Tuning a minibinder against a sponge Smr domain protein

The target is an Smr domain-containing protein from Amphimedon queenslandica.

Target sequence: MGATEENEEEDTDLDYSDLRAEAAVHAQLRAEAFQKAAKARGEKQGELAMHYAQVGHKHTEKMNDANRRAAMMTYRIKNKGRDKNSLDLHCLHVHEALQVLEERLMEPHKKGEQLFVITGRGVHSKGPPKVKPAVWNRLKKGETKWKFFDRGGMIEIIFLMDNK

Starting binder sequence: NEELNEEEEENNEKPFETLKGIFKKRVSKLRKSGLSEKEVKKKALKIIFSHFRIIRKVGYPVREYMVKEFLKVI

Predicted starting complex, target first:
């Protein structure tokens, strides 16, 4: 009973970290491919450069897919047994947070439904935790579809329209 | 140093080196999590097999020295 629940959480944590490792390998291979493409362009080998650019793009796709799966696992883990009206983004990289947010905004919802997006404050942070400003800026682009309010470490969203 | 070796062998080694660095960080995290050393080693072995699956998935063989290098981290 408890061992089953422990194993599920531990296995999920391992699966998350494996997806991040897979993404890192593809990021490395993408970087190498684009370096080879640039070298081939400098040597006026256009077909070779195009080949390496295509290889780089394929690794970009696989990198993004692995990171998206990892972000969705994090979303599901943090919201398992939580109120479905909250979305915890504060531990994600900005690109991941925006991807998860976008997918949540596109999920079915009803007019009047609330969503609380946990972003952390972002104020007085040194360095790059920019999740809250990025989320805020994304939400401004959809003000006909929702209202949103600064609640400190989170943003409250109230949907103005149904979405199927 | 061996700059001319960047071609084929280095493609095999670069995914391995990336995953070895990540593995060191994952083992360090396990040791800070409050797990016993026995549990750390058990989970670390699962991670090794998962990293080898990633190496094979991206088209590279898993070689004996890679196994030895990962085991040294545990």
């Amino acid at each position: 009973m408890g061992a089953t629940e422990e194993n599920e959480e531990e296995d999920t944590d391992l699966d998350y970290s494996d997806l991040r490792a897979e993404a890192a390998v593809h990021a490395q291979l993408r970087a190498e491919a684009f370096q080879k493409a640039a070298k081939a362009r400098g040597e006026k080998q256009g077909e070779l450069a195009m080949h390496y650019a295509q290889v780089g793009h394929k690794h970009t796709e696989k990198m993004n897919d692995a990171n998206r799966r990892a972000a969705m696992m994090t979303y599901r883990i943090k919201n398992k047994g939580r109120d479905k009206n909250s979305l915890d983004l504060h531990c994600l990289h900005v690109h991941e947070a925006l991807q998860v947010l976008e997918e949540r905004l596109m999920e079915p919802h009803k007019k009047g439904e609330q969503l609380f997006v946990i972003t952390g404050r972002g104020v007085h942070s040194k360095g790059p935790p920019k999740v809250k400003p990025a989320v805020w800026n994304r939400l401004k682009k959809g003000e006909t579809k929702w209202k949103f309010f600064d609640r400190g470490g989170m943003i409250e969203i109230i949907f103005l329209m149904d979405n199927k | 140093n061996e700059e001319l070796n960047e071609e084929e062998e280095e493609n095999n080694e670069k995914p391995f080196e990336t995953l070895k660095g990540i593995f060191k960080k994952r083992v360090s995290k396990l040791r800070k999590s409050g797990l016993s050393e026995k549990e750390v080693k058990k989970k670390a072995l699962k991670i090794i097999f998962s990293h080898f699956r990633i190496i094979r998935k991206v088209g590279y063989p898993v070689r004996e020295y890679m196994v030895k290098e990962f085991l040294k981290v545990i």

All structures and binding effects described here are computed predictions, not experimental measurements.

Problem: In round 1, what happens when the binder's second helix takes two histidines, K43H and I54H?

Solution: The pair is strongly disfavored by the calculation, and the starting design remains the incumbent. Originally, binder K43 forms a salt bridge with target E10, while I54 rests against target A21, E22 and V25. The variant has no reliable docking arrangement. Histidine is polar and mostly uncharged, so it may be a poor substitute in either role.

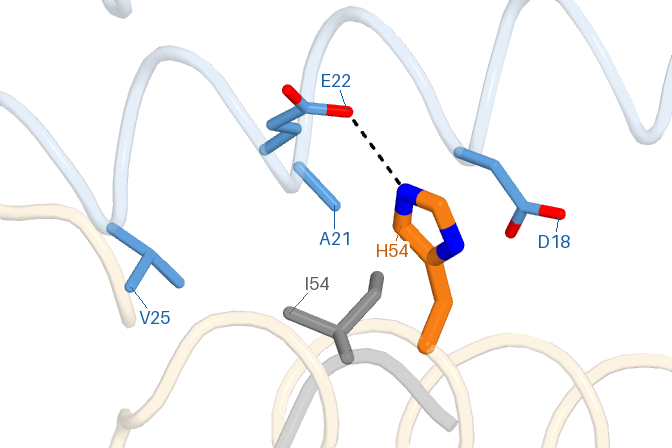
I54H beside target D18, A21, E22 and V25, with the old side chain gray, the new one orange and target residues blue. Only one of the repeated predictions is pictured each time, with dashes for its possible hydrogen bonds; the text follows the consensus of the predictions, so the two can differ.

Problem: How does the binder fare with K14I in its first helix and S50R in its second in round 2?

Solution: This pair is favored, and both mutations enter the new incumbent. Binder S50 offers a hydrogen bond to target D18, whereas the longer, positive R50 forms salt bridges with D15 and D18 and lies against L14. That chemistry suits an acidic patch. Meanwhile, K14I gives up a salt bridge to target E32 and contact with Q28. The binder shifts, and its K46 pairs with target D11. Neither mutation is tested alone, so neither can claim the gain.

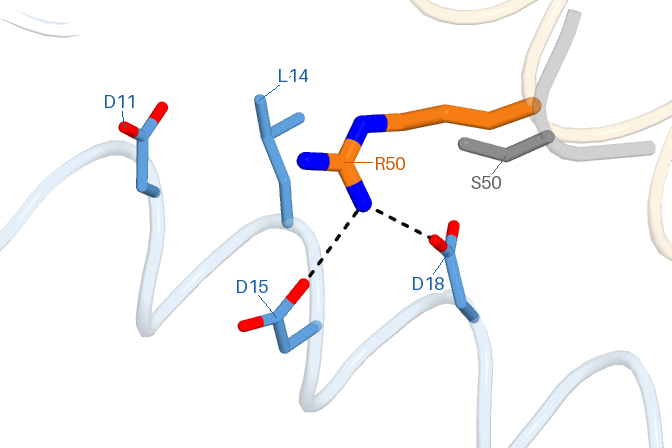
S50R with target D11, L14, D15 and D18.

Problem: What do R50A and the loop mutation Y60I do in round 3?

Solution: The calculation is about neutral, and the incumbent stays. Binder A50 still touches target D18 but cannot form salt bridges, and I60 loses the tyrosine's faint contact with target L29. The binder moves, bringing its I54 back against target A21. The arginine's charge pairs appear dispensable in this setting.

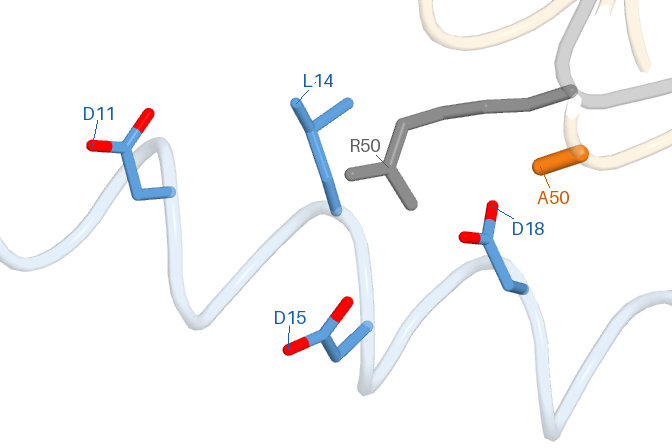
R50A with target D11, L14, D15 and D18.

Problem: Round 4 combines P15S, R26M, R50K and Y60S. What follows?

Solution: The set is heavily disfavored and is dropped. In the incumbent, P15 sits against target V25, Q28 and L29, while R26 pairs with target D18 and hydrogen-bonds to the backbone of L14. Serine offers less nonpolar surface, and methionine has no charge. With binder positions 50 and 60 also changed and no dependable model of the complex, the cause stays open.

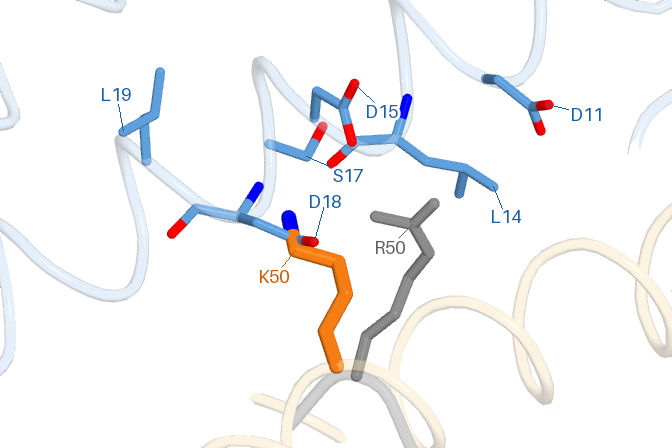
R50K laid onto the incumbent's pose, near target D11, L14, D15 and D18.

Problem: How do K42M and K57R, both in the second helix, play out in round 5?

Solution: They are disfavored by a wide margin, so the incumbent holds. Binder position 42 has no lasting target contact before or after. R57 keeps the lysine's salt bridge to target E22 and its proximity to the positive R69, but no longer packs against E22. The bridge from binder K46 to target D11 also goes. These modest changes do not readily explain so large a drop.

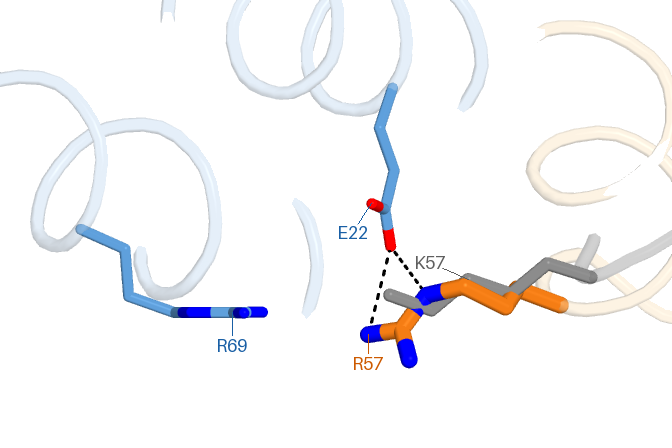
K57R with target E22 and R69.

Problem: What comes of L19N, R26E, K43R and I54L in round 6?

Solution: The calculation strongly disfavors the group, and none is kept. Incumbent L19 covers target V25, and I54 lies against target D18 and E22. The variant cannot be placed with confidence. A polar asparagine could spoil the first contact and leucine's different branching the second, while R26E puts an acid near target D18, but these effects cannot be separated.

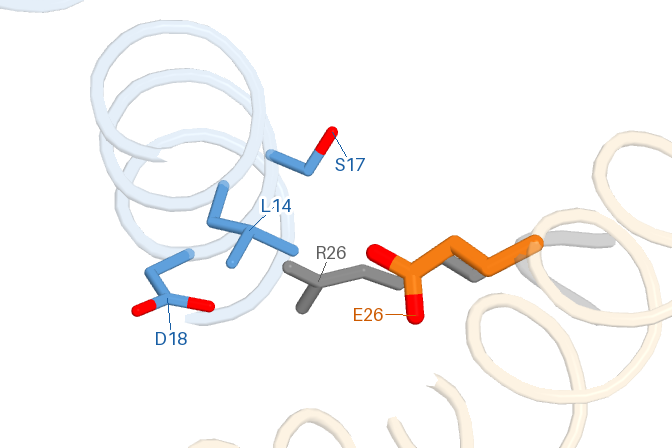
R26E laid onto the incumbent's pose, near target L14, S17 and D18.

Problem: Where do N12R, E13N, P15I and R50H leave the design in round 7?

Solution: They leave it roughly level with the incumbent, which stays. Binder I15 still covers target V25 and L29, and positions 12 and 13 lose only glancing contacts. H50 remains against target L14 and D18, trading salt bridges for a hydrogen bond to the D18 backbone. As the binder shifts, its K43 and K46 lose their salt bridges, while its E10 gains one with target K36 and its N11 meets target L29. Gains and losses may cancel.

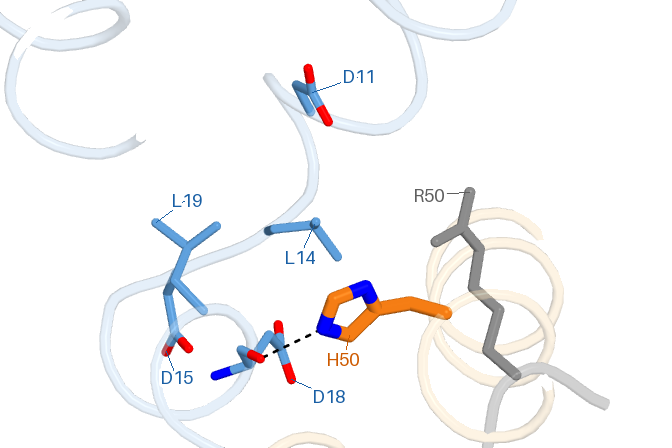
R50H with target D11, L14, D15 and D18.

Problem: Round 8 brings N11H, E13Q, R26E and Y60F. How do they compare?

Solution: The calculation has no clear preference, so nothing is carried forward. Binder E26 loses the arginine's bonds to target L14 and D18 and only grazes S17. Elsewhere in the shifted complex, binder H11 hydrogen-bonds to target E32 and F60 settles against target L29, perhaps compensating. Since the charge reversal is tolerated here, R26E alone is a doubtful explanation for round 6.

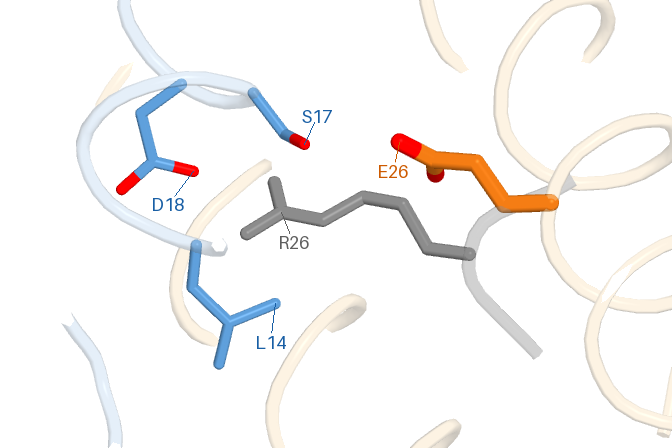
R26E with target L14, S17 and D18.

Problem: What is the effect of T18L, I22F, K46W and R50K in round 9?

Solution: This combination is sharply disfavored and is set aside. Binder L18 adds contact with target V25, F22 adds target A24, and K50 keeps the salt bridges to target D15 and D18. However, W46 makes no stable contact, the binder moves, and its positions 46, 47 and 50 all come away from target L14. Salt bridges to target E10 and D11 vanish too. Uncovering the hydrophobic L14 may outweigh the new packing.

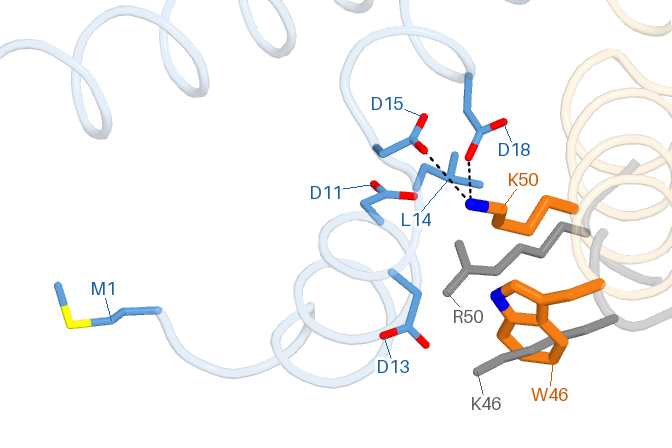
R50K and K46W with target D11, D13, L14, D15 and D18.

Problem: How does the design respond to N12S, P15A, I22E and H51F in round 10?

Solution: The set is favored by the calculation, and all four mutations join the incumbent. Where binder H51 has no consistent partner, F51 reaches target A21, whose small methyl group leaves room for a nonpolar ring. Binder E22 now only brushes A21, A15 only skims target V25, and S12 has no regular contact.

The complex also rearranges. Binder N11 meets target L29 and binder E10 pairs with target K36, though it also nears the like-charged E32. Binder K43 and K46 lose their salt bridges. F51 is a plausible contributor, but no variant isolates it.

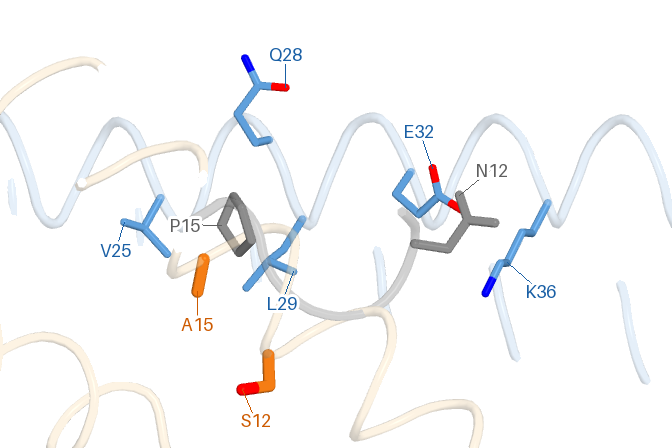
P15A and N12S with target V25, Q28, L29, E32 and K36.

Problem: What do I14W, L19M, R50E and Y60F produce in round 11?

Solution: The result is strongly disfavored, leaving the incumbent in place. By now binder I14 nestles against target Q28, L29 and E32, and L19 covers target A21 and V25. The variant yields no trustworthy bound structure. Tryptophan may be too bulky, methionine may fit less snugly, and E50 could repel target D15 and D18, a harsher change than simply removing the positive charge.

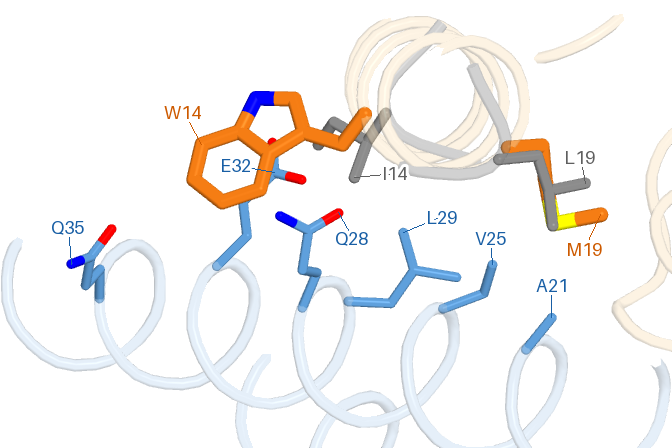
I14W and L19M with target A21, V25, Q28, L29 and E32.

Problem: Round 12 changes the first helix with N11L and E17Q. What is the verdict?

Solution: The pair is neither favored nor disfavored, and is not adopted. Binder L11 touches target L29 just as asparagine does, and position 17 stays off the interface. Binder E7 gains bonds to target K36 and Y52, while binder K57 loses its bridge to target D11 and R53 its packing against target D13. This looks like an even trade.

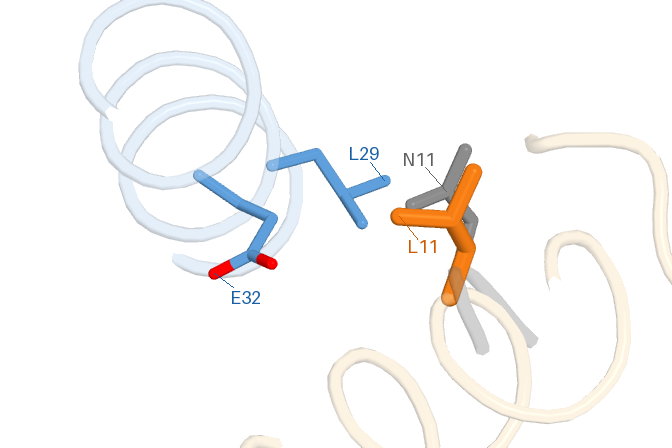
N11L with target L29 and E32.

Problem: What happens in round 13 with K20L and E22I, the latter restoring the starting residue?

Solution: The calculation rates it about even, and the incumbent continues. Binder I22 regains its packing against target A21, while position 20 has no settled contact either way. Binder R53 and K57 lose their bridges to target D13 and D11, respectively. Glutamate at binder position 22 therefore seems unnecessary for the gain in round 10.

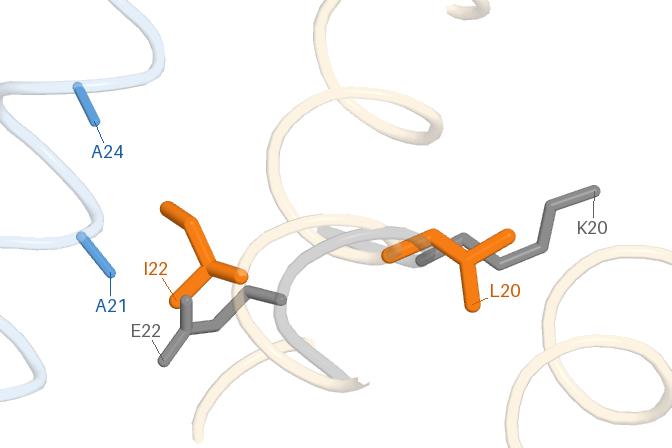
E22I and K20L with target A21 and A24.

Problem: How do K29D and R53K fare in round 14?

Solution: The predicted outcome is essentially unchanged, and neither is kept. Binder position 29 does not engage the target. In the second helix, K53 preserves the salt bridge to target D13 while losing arginine's packing against target E10 and D13. Either positive side chain appears adequate here.

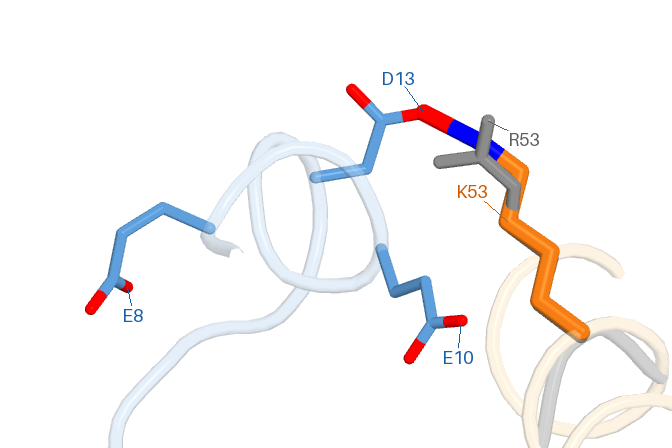
R53K with target E8, E10 and D13.

Problem: What does round 15 show for L19G and Y60A?

Solution: The calculation heavily disfavors them, and the incumbent stands. Glycine removes the side chain covering target A21 and V25, and no convincing complex emerges. Its flexibility may also weaken the first helix. Binder Y60 only grazes target L29, which makes L19G the likelier culprit, although the loop may need a large residue for its own structure.

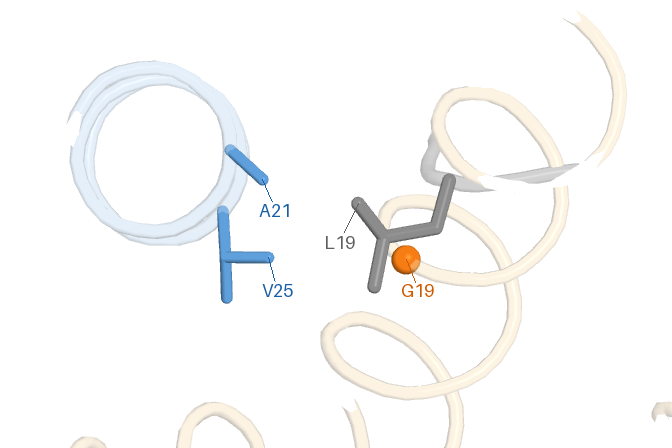
L19G with target A21 and V25.

Problem: Round 16 pairs N11L with E22I. How do they behave together?

Solution: The calculation finds a near tie, so the incumbent is retained. Binder L11 lies against target L29 and I22 against target A21, and binder E7 again reaches target K36 and Y52. In exchange, binder R50 loses its bridge to target D15 and R53 lets go of target D13. As in round 12, gains along the first helix seem offset along the second.

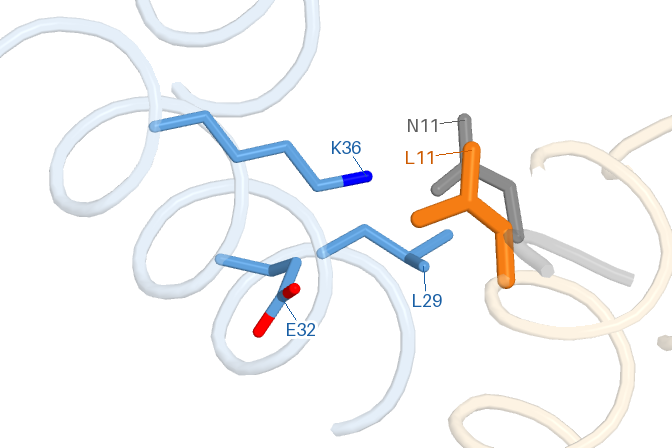
N11L with target L29, E32 and K36.

Problem: What results from I14F, R53H, I54M and K57Q in round 17?

Solution: The variant is strongly disfavored and is discarded. In the incumbent, R53 pairs with target D13, K57 bridges target D11 and E22, and I54 fits among target L14, D18 and E22. Removing positive charge while reshaping the binder's nonpolar contacts at positions 14 and 54 could disrupt both helices' fit, but the variant's placement is too uncertain to tell.

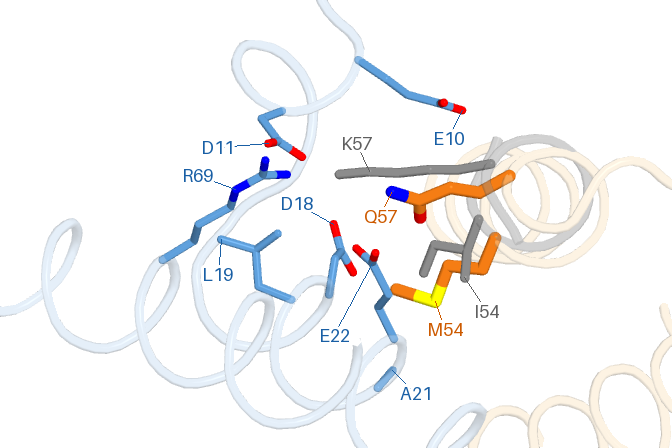
I54M and K57Q laid onto the incumbent's pose, near target D11, D18, E22 and R69.

The best design overall comes from round 10. It carries N12S, K14I, P15A, I22E, S50R and H51F, has a confidently predicted interface, and is strongly favored over the start by the calculation.

Final binder sequence: NEELNEEEEENSEIAFETLKGEFKKRVSKLRKSGLSEKEVKKKALKIIFRFFRIIRKVGYPVREYMVKEFLKVI

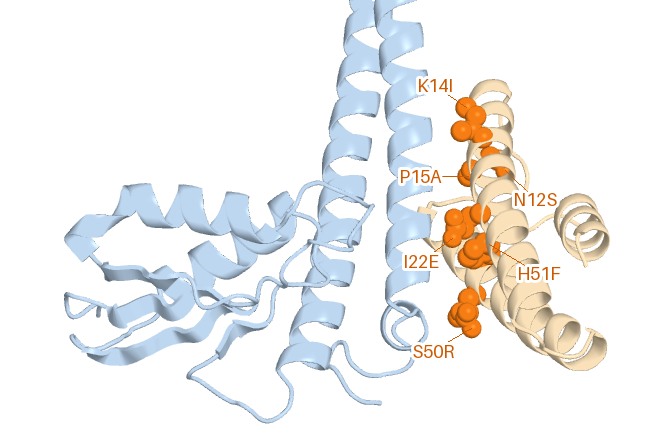
The whole final complex, with the target pale blue, the binder pale orange and side chains that differ from the start as orange spheres.

The predictions favor a binder that lays nonpolar side chains along the target's helical strip of A21, A24, V25 and L29. Binder I14, L19, F51 and V58 do this, helped by T18 and N11, while I54 covers target L14, D18 and E22. Leucine at 19 and isoleucine at 54 look most worth preserving. Every variant that changes either is strongly disfavored, even with a similar replacement, although other mutations always come along.

The predictions also favor positive charge facing target D11, D13, D15, D18 and E22, supplied by binder R26, R50, R53 and K57. Individual salt bridges are often expendable: some combinations tolerate alanine or histidine at 50, or even glutamate at 26. Position 53 accepts lysine, while 57 is safest left as lysine. Binder positions 11 and 22 accept either polar or nonpolar residues.

The changes to avoid, on this computed evidence, are stripping side chains from the central nonpolar contacts, uncovering target L14, and removing several positive charges at once. Aromatic residues at binder position 14, and glutamate or lysine at 50, also deserve caution, since they appear only in strongly disfavored combinations.